# Tuning a helical minibinder, substitution by substitution

Target, a Tetracyclin repressor-like C-terminal domain-containing protein from a Leucobacter species: MMEHILQESVAAVEKINKLDDAESRLATMITYFVPETPERMSVERARVGISTYSASDPEVHSFFRRLDPKMRAVVAAGLRGIVPTRNMENAIDFVRVWASGVVLLMIERAEVWEPQQRDKAVAFMREALSSFAYGRHQKGVPGKRPAESY

Starting binder, 91 residues: SEIEEEIEDTKKMIRETKRQMKELERQAEKVDAKIKKLKAEGDPGNEEKIQKLIFKYNQIEYQHDLAEQRLEWLREDLKYLKKQLKKEEAS

Co-folded model of the target and the binder:
Amino acid sequence: MMEHILQESVAAVEKINKLDDAESRLATMITYFVPETPERMSVERARVGISTYSASDPEVHSFFRRLDPKMRAVVAAGLRGIVPTRNMENAIDFVRVWASGVVLLMIERAEVWEPQQRDKAVAFMREALSSFAYGRHQKGVPGKRPAESY
Amino acid sequence: SEIEEEIEDTKKMIRETKRQMKELERQAEKVDAKIKKLKAEGDPGNEEKIQKLIFKYNQIEYQHDLAEQRLEWLREDLKYLKKQLKKEEAS
């Protein structure tokens, strides 16, 4: 179970890095984090369940120590060409928090979860990303609007 | 150009991340040495102190894992940016 989850993160980075356009990279990253299939949802449910033992089980702690950097790499790959390098760390933090929250809601509401709820969460995240593409958070020179070149 | 500036920023971040990794490695070695010394003394009264040091070691290792991954995606960003610069120069 745990090794499979780690392998999926590595595979996601490799897949995303082969994509030539920013929208394809972003869409693939979103699909990795917000499951569309019962198989992927089952994996996320297991990951969340295991996480409750991270403080007390060294094997679980080691797993999440290994997994977190890999998940962050998936976000970085998905945002390449959208978010400038200097803003990338903050954007990664945002997407990781967003994805974790969406997945928890999907788990808690699994019997009543509708595709429209996923679509709304994704649309919110996509719109919020413009703050990092436009932003002055790191080096802070106002540039072009988020929908302009990169 | 803006791309050239971003390339230089990315190179700087790579150098800084490498420095961070070396410092974390030094800190981990220091903490590991303290743990080994206390364990060799065999005093049950040191157990709480040992557990605090193990926690610190794990935090250092986690920060090192994060830095290592950051270095990996910075290198991918650099590769991407260099490719974009070549396209701009060809137009």
């Amino acid at each position: 179970m745990m090794e499979h989850i780690l392998q999926e993160s590595v595979a996601a980075v490799e897949k995303i890095n082969k994509l030539d356009d920013a929208e394809s990279r972003l869409a693939t990253m979103i699909t990795y984090f917000v499951p569309e299939t019962p198989e992927r949802m089952s994996v996320e449910r297991a990951r969340v369940g295991i996480s409750t033992y991270s403080a007390s089980d060294p094997e679980v702690h080691s797993f999440f120590r290994r997994l977190d950097p890999k998940m962050r790499a998936v976000v970085a790959a998905g945002l390449r060409g959208i978010v400038p390098t200097r803003n990338m760390e903050n954007a990664i933090d945002f997407v990781r928090v967003w994805a974790s929250g969406v997945v928890l809601l999907m788990i808690e509401r699994a019997e009543v979860w509708e595709p429209q709820q996923r679509d709304k969460a994704v649309a919110f995240m996509r719109e919020a990303l413009s703050s990092f593409a436009y932003g002055r958070h790191q080096k802070g020179v106002p540039g072009k609007r988020p929908a302009e070149s990169y | 150009s803006e791309i050239e500036e971003e390339i230089e920023d990315t190179k700087k971040m790579i150098r800084e991340t490498k420095r961070q990794m070396k410092e974390l490695e030094r800190q981990a070695e220091k903490v590991d040495a303290k743990i080994k010394k206390l364990k060799a003394e065999g005093d049950p009264g040191n157990e709480e102190k040992i557990q605090k040091l193990i926690f610190k070691y794990n935090q250092i290792e986690y920060q090192h894992d994060l830095a290592e991954q950051r270095l990996e995606w910075l290198r991918e960003d650099l590769k991407y940016l260099k490719k974009q610069l070549k396209k701009e120069e060809a137009s």

The site spans helical target residues, including R65, P69, A76, T85, M88 and I92, and a loop holding R80, G81 and P84. The binder's first helix meets the area around target T85, while its second runs from target R65 to the loop.

All structures and outcomes here are computed, and none is measured. Each design is built on the running best and compared with it.

## 1. E61Y + Y80L

Problem: How does the binder fare with E61Y + Y80L, both in helix 2?

Solution: It ranks far lower, and the start remains the running best. Binder Y80 originally rests against target R80 and G81, while binder E61 only grazes target R65. The variant cannot be placed reliably. Losing the flat ring may matter, but neither substitution is isolated.

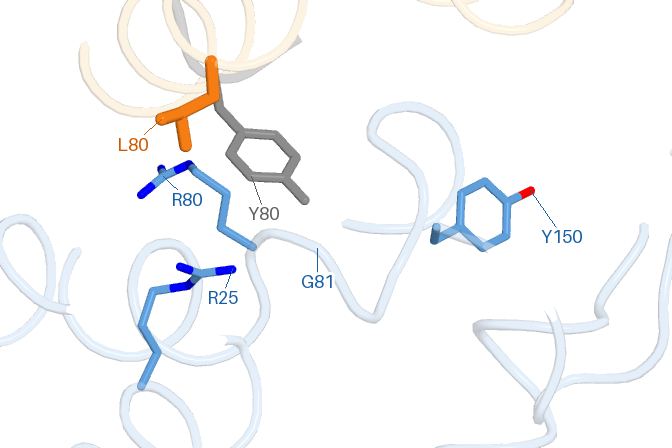
Y80L, overlaid on the earlier pose near target R80 and G81, with the old side chain gray, the new one orange and target residues blue. Each close-up shows one of several predicted models, with close polar atoms joined by dashes; a bond that most other predictions lack is treated as absent in the text.

## 2. D77Q

Problem: What does D77Q do in helix 2?

Solution: Predicted binding is improved, making this the running best. Both side chains hydrogen-bond to target T85, and binder W73 now also packs there. A neutral amide may be easier than a carboxylate to shield from water at this spot.

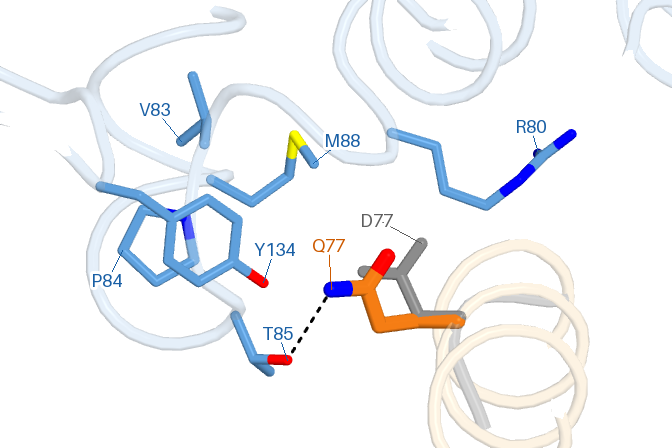
D77Q beside target V83, P84 and T85.

## 3. E6T

Problem: How does E6T, in helix 1, compare?

Solution: The design ranks lower and is dropped. Binder E6 packs against target P84, T85 and Y134, hydrogen-bonding to the last two and to the T85 backbone. Threonine barely reaches T85, and its lone hydroxyl seems a poor replacement for the carboxylate.

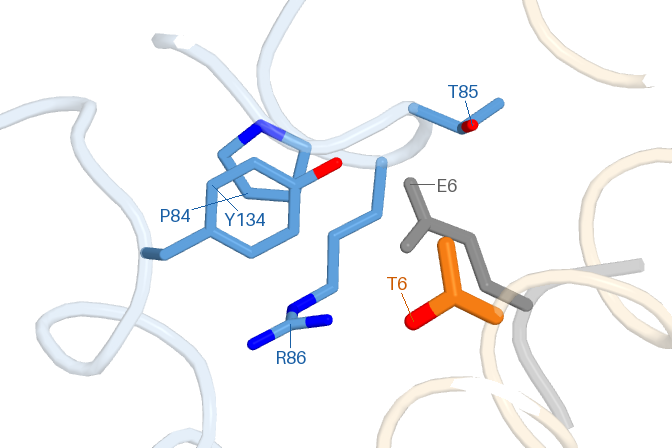
E6T beside target P84, T85 and Y134.

## 4. W73F

Problem: What follows from W73F, in helix 2?

Solution: Predicted binding is reduced, so tryptophan stays. Phenylalanine still touches target A76, M88 and I92 but loses T85 and E89. The larger indole probably covers this mostly hydrophobic patch more fully.

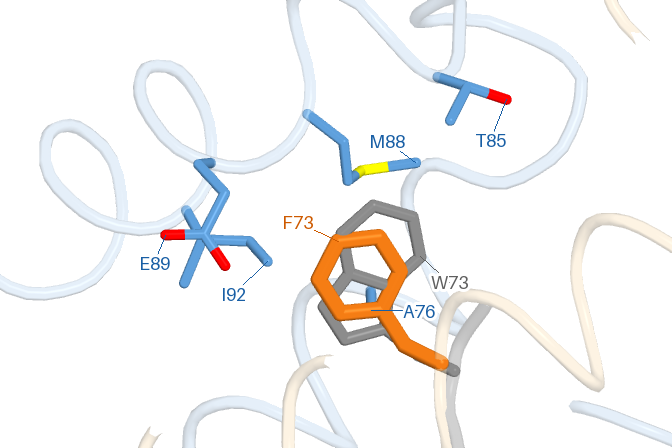
W73F among target A76, T85, M88, E89 and I92.

## 5. E76L

Problem: What is the effect of E76L in helix 2?

Solution: It is predicted to be strongly deleterious and is discarded. Binder E76 only brushes target N17 and R80, yet leucine leaves no convincing pose. Those polar neighbours may favor an acid, though such light contacts hardly explain the size of the drop.

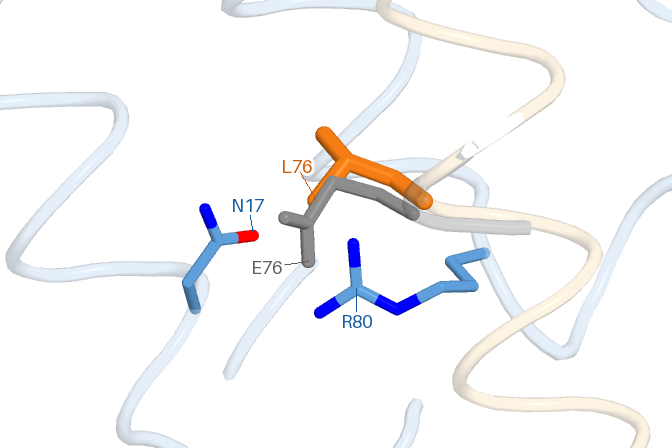
E76L, overlaid on the earlier pose near target N17 and R80.

## 6. K83R

Problem: Does K83R, late in helix 2, change the ranking?

Solution: It is predicted to be neutral and is not kept. Binder K83 skims target D20, and arginine finds no lasting partner. Both carry a positive charge at what appears to be the interface's fringe.

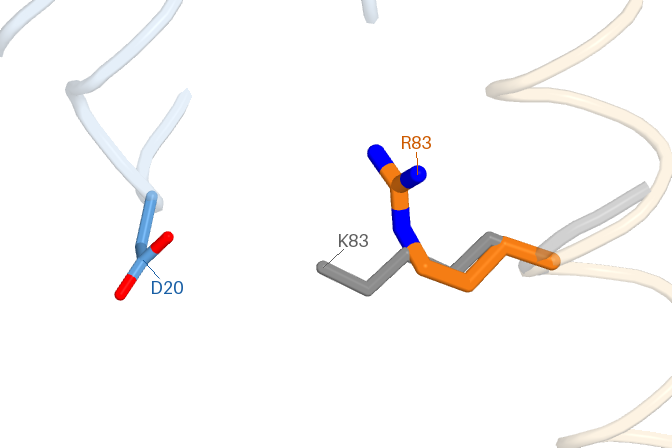
K83R near target D20.

## 7. Q77A

Problem: Where does Q77A, in helix 2, rank?

Solution: About level with the running best, which keeps glutamine. Alanine gives up the hydrogen bond to target T85 and only grazes T85 and R80, while binder Y62 gains packing on target D68. The bond looks dispensable, suggesting that design 2 benefits mainly from removing aspartate.

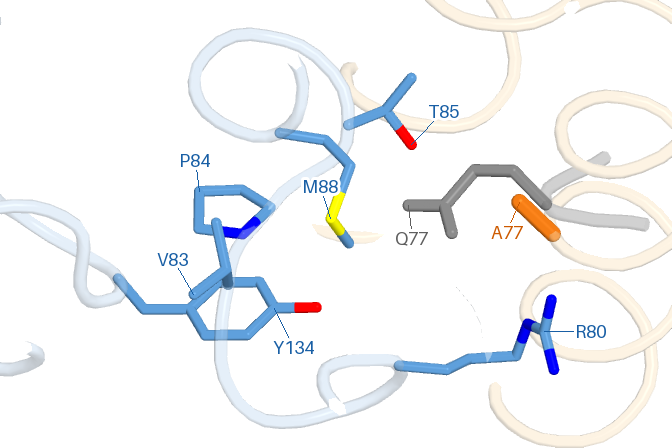
Q77A near target R80 and T85.

## 8. Q20E + D65N

Problem: What happens with Q20E + D65N, one in each helix?

Solution: The pair ranks higher and becomes the running best. Binder position 65 trades a salt bridge with target R65 for packing on target P69, and binder N58 now lies against that arginine. An exposed salt bridge may be worth little here. Binder position 20 has no lasting target contact either way, but could act indirectly, so the credit stays with the pair.

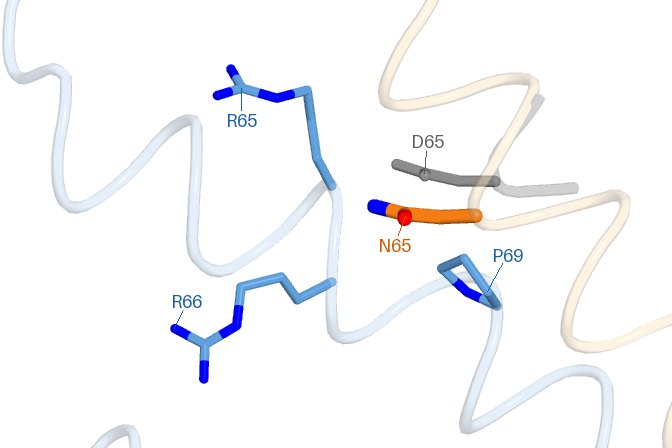
D65N beside target R65, R66 and P69.

## 9. Q77D + L81F

Problem: How does helix 2 respond to Q77D + L81F?

Solution: Predicted binding is sharply reduced, and both are rejected. Beforehand, binder Q77 hydrogen-bonds to target T85, and binder L81 lightly touches target T85 and Y134. Afterward, no dependable pose emerges. Design 2 already places aspartate below glutamine here, and phenylalanine may add crowding.

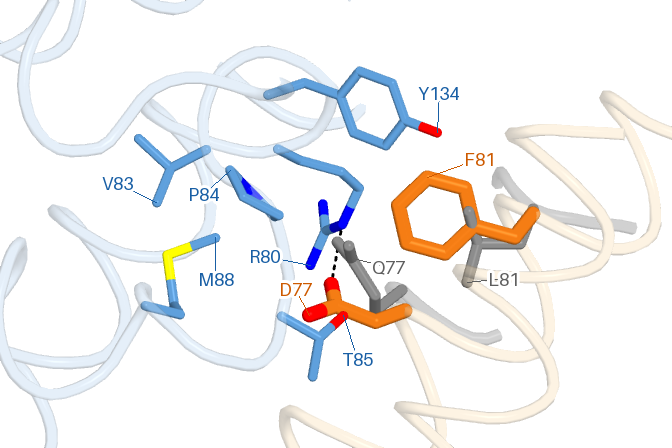
Q77D + L81F near target P84, T85 and Y134.

## 10. E23K + Q77D

Problem: What comes of E23K + Q77D, one in each helix?

Solution: This design ranks far lower and is set aside. Binder D77 retains the hydrogen bond to target T85 and adds a salt bridge to target R80, while binder R70 pairs with target E89. Binder position 23 stays clear of the target. These contacts do not explain the loss. Aspartate is again suspect, though the charge reversal at 23 may contribute.

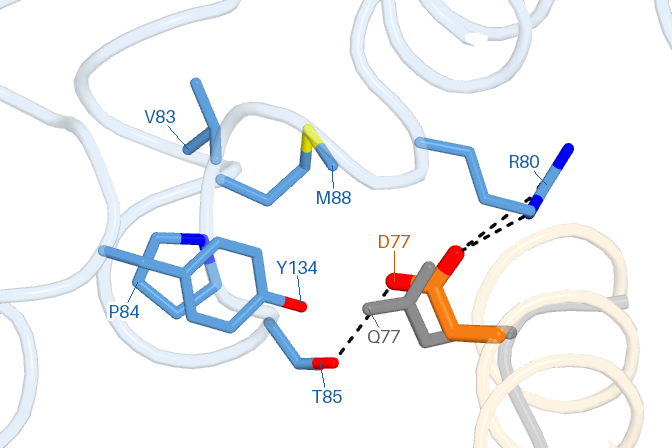
Q77D beside target R80 and T85.

## 11. N65F + R70Y

Problem: What do N65F + R70Y do in helix 2?

Solution: Together they are predicted to be strongly deleterious, and neither is kept. Binder F65 extends its packing from target P69 to R66. Binder Y70 presses on target E89, which arginine only grazed, and on R145. The pose shifts: binder E20 and Q77 gain polar links to target R145 and R80, respectively, but binder N58 and E61 lose their contacts with target R65, and binder Y62 its hydrogen bond to target D68. The added bulk may pry the helix out of place.

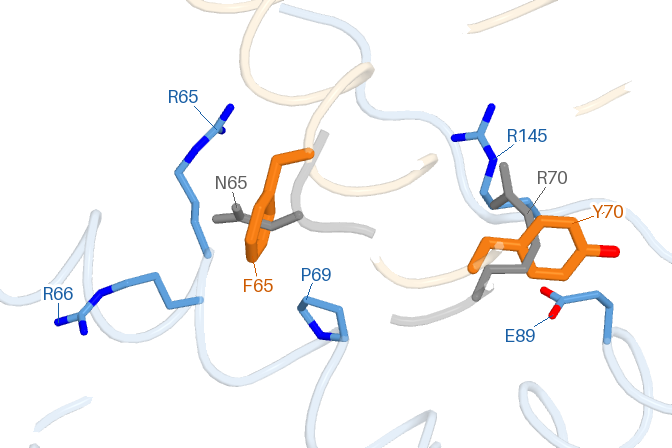
N65F + R70Y near target R66, P69, E89 and R145.

## 12. Y80K

Problem: How does Y80K, in helix 2, fare?

Solution: It ranks far lower, so tyrosine remains. Lysine still touches target R80 but loses G81 and brings two positive charges together. Binder Y62 also slips off target P69, although binder R70 gains a salt bridge to target E89. Repulsion and lost ring packing are plausible causes.

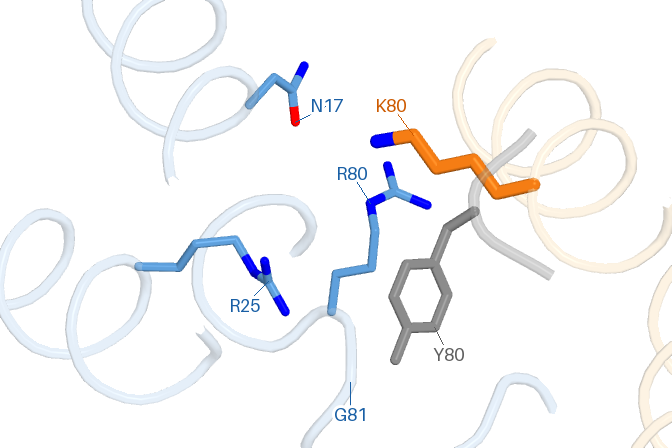
Y80K beside target R80 and G81.

## 13. N65G + L74E

Problem: What results from N65G + L74E, both in helix 2?

Solution: Predicted binding is reduced, and the running best stands. Glycine weakens the packing on target P69, glutamate loses leucine's faint touch on target T85, and the salt bridge from binder E61 to target R65 disappears. Either substitution might also destabilize the binder's fold.

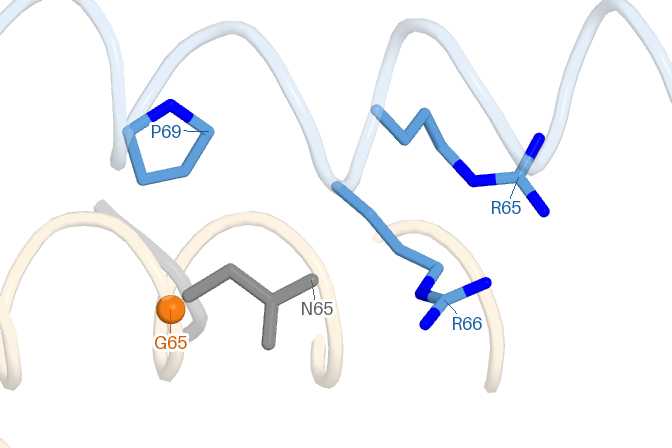
N65G near target R65, R66 and P69.

## 14. E6D + Q69S

Problem: Where does E6D + Q69S, one in each helix, rank?

Solution: Higher, so it takes over as the running best. Binder D6 packs less on target T85 but preserves glutamate's hydrogen bonds and its packing on target P84 and Y134. Binder S69 still touches target P69 and adds a hydrogen bond to its backbone. Binder E2 now reaches target Y134 and the G135 backbone. Shorter side chains may allow a closer fit, though their separate contributions are unknown.

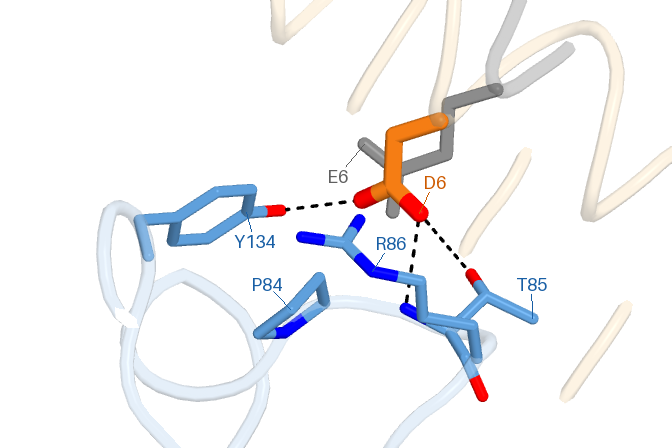
E6D beside target P84, T85 and Y134.

## 15. N58G

Problem: What is the effect of N58G in helix 2?

Solution: Predicted binding is essentially unchanged, and asparagine stays. Side-chain packing on target R65 gives way to a hydrogen bond from the binder's backbone to the same arginine, apparently an even trade.

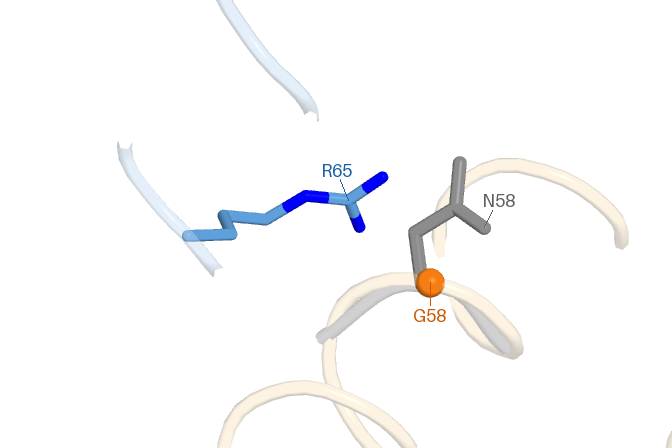
N58G beside target R65.

## 16. N58G + Q59R

Problem: How does N58G + Q59R, in helix 2, compare?

Solution: It ranks about the same and is not adopted. Binder G58 again swaps packing for a backbone hydrogen bond to target R65. Binder R59 only skims that arginine, where glutamine had no steady contact, and seems to add little.

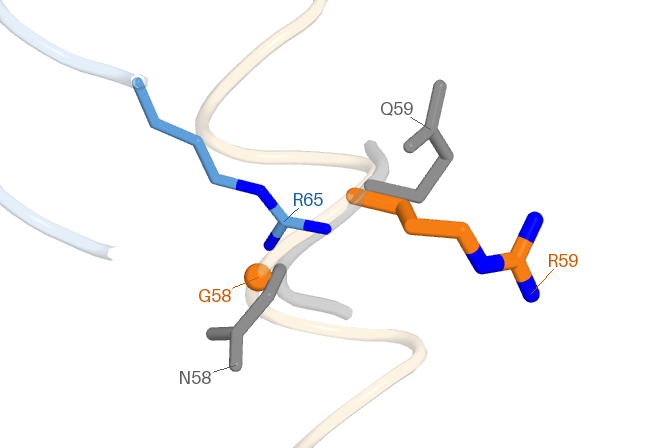
N58G + Q59R beside target R65.

## 17. E16Q + Q59R

Problem: What follows from E16Q + Q59R, one in each helix?

Solution: The pair is predicted to be neutral, leaving the running best in place. Neither binder position holds a target contact before or after, which probably explains the tolerance.

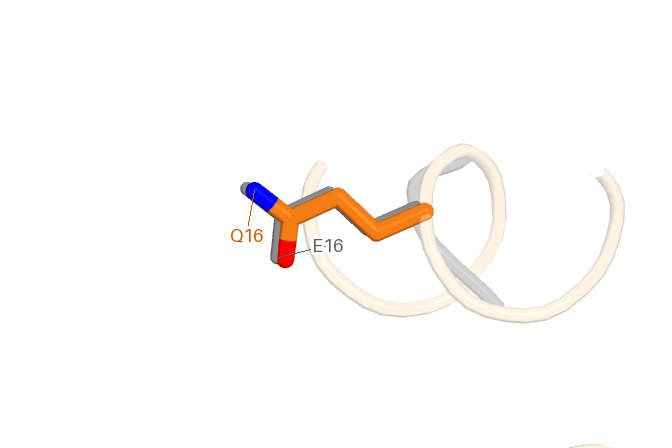
E16Q, with no target residue near enough to draw.

## What this target wants

The best overall is design 14, carrying E6D + Q20E + D65N + Q69S + D77Q. It ranks far higher than the start, with a confidently modelled interface.

Final binder: SEIEEDIEDTKKMIRETKREMKELERQAEKVDAKIKKLKAEGDPGNEEKIQKLIFKYNQIEYQHNLAESRLEWLREQLKYLKKQLKKEEAS

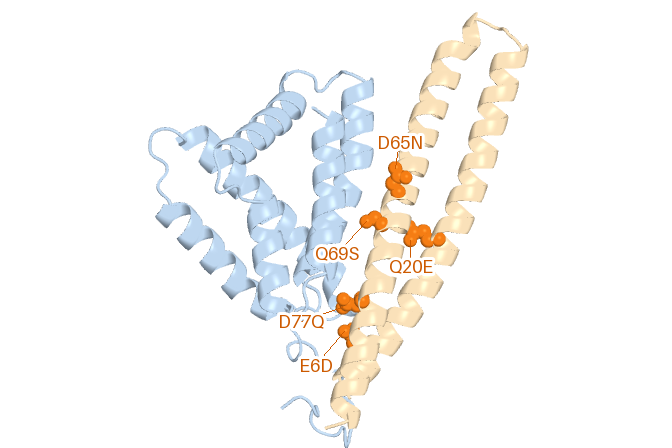
The final complex, target pale blue and binder pale orange, with side chains that differ from the start as orange spheres.

The predictions favor three anchors: an acid at binder position 6 to hydrogen-bond with target T85 and Y134, tryptophan at 73 to cover target A76, M88 and I92, and tyrosine at 80 against target R80 and G81. Binder T10 and M13 at target T85, and Y62 and L66 around target P69, support the interface but are untested.

They also favor keeping binder E76 and using an uncharged residue at 77, where glutamine and alanine rank alike. Compact polar residues at 65 and 69 appear to suit target P69, though each arrives with a second substitution. Binder positions 16, 58, 59 and 83 tolerate the changes tried.

The predictions argue against threonine at binder position 6, a smaller ring at 73, leucine at 76, aspartate at 77, lysine at 80, and aromatics at 65 and 70 together. On this target, an extra salt bridge is no guarantee of better predicted binding.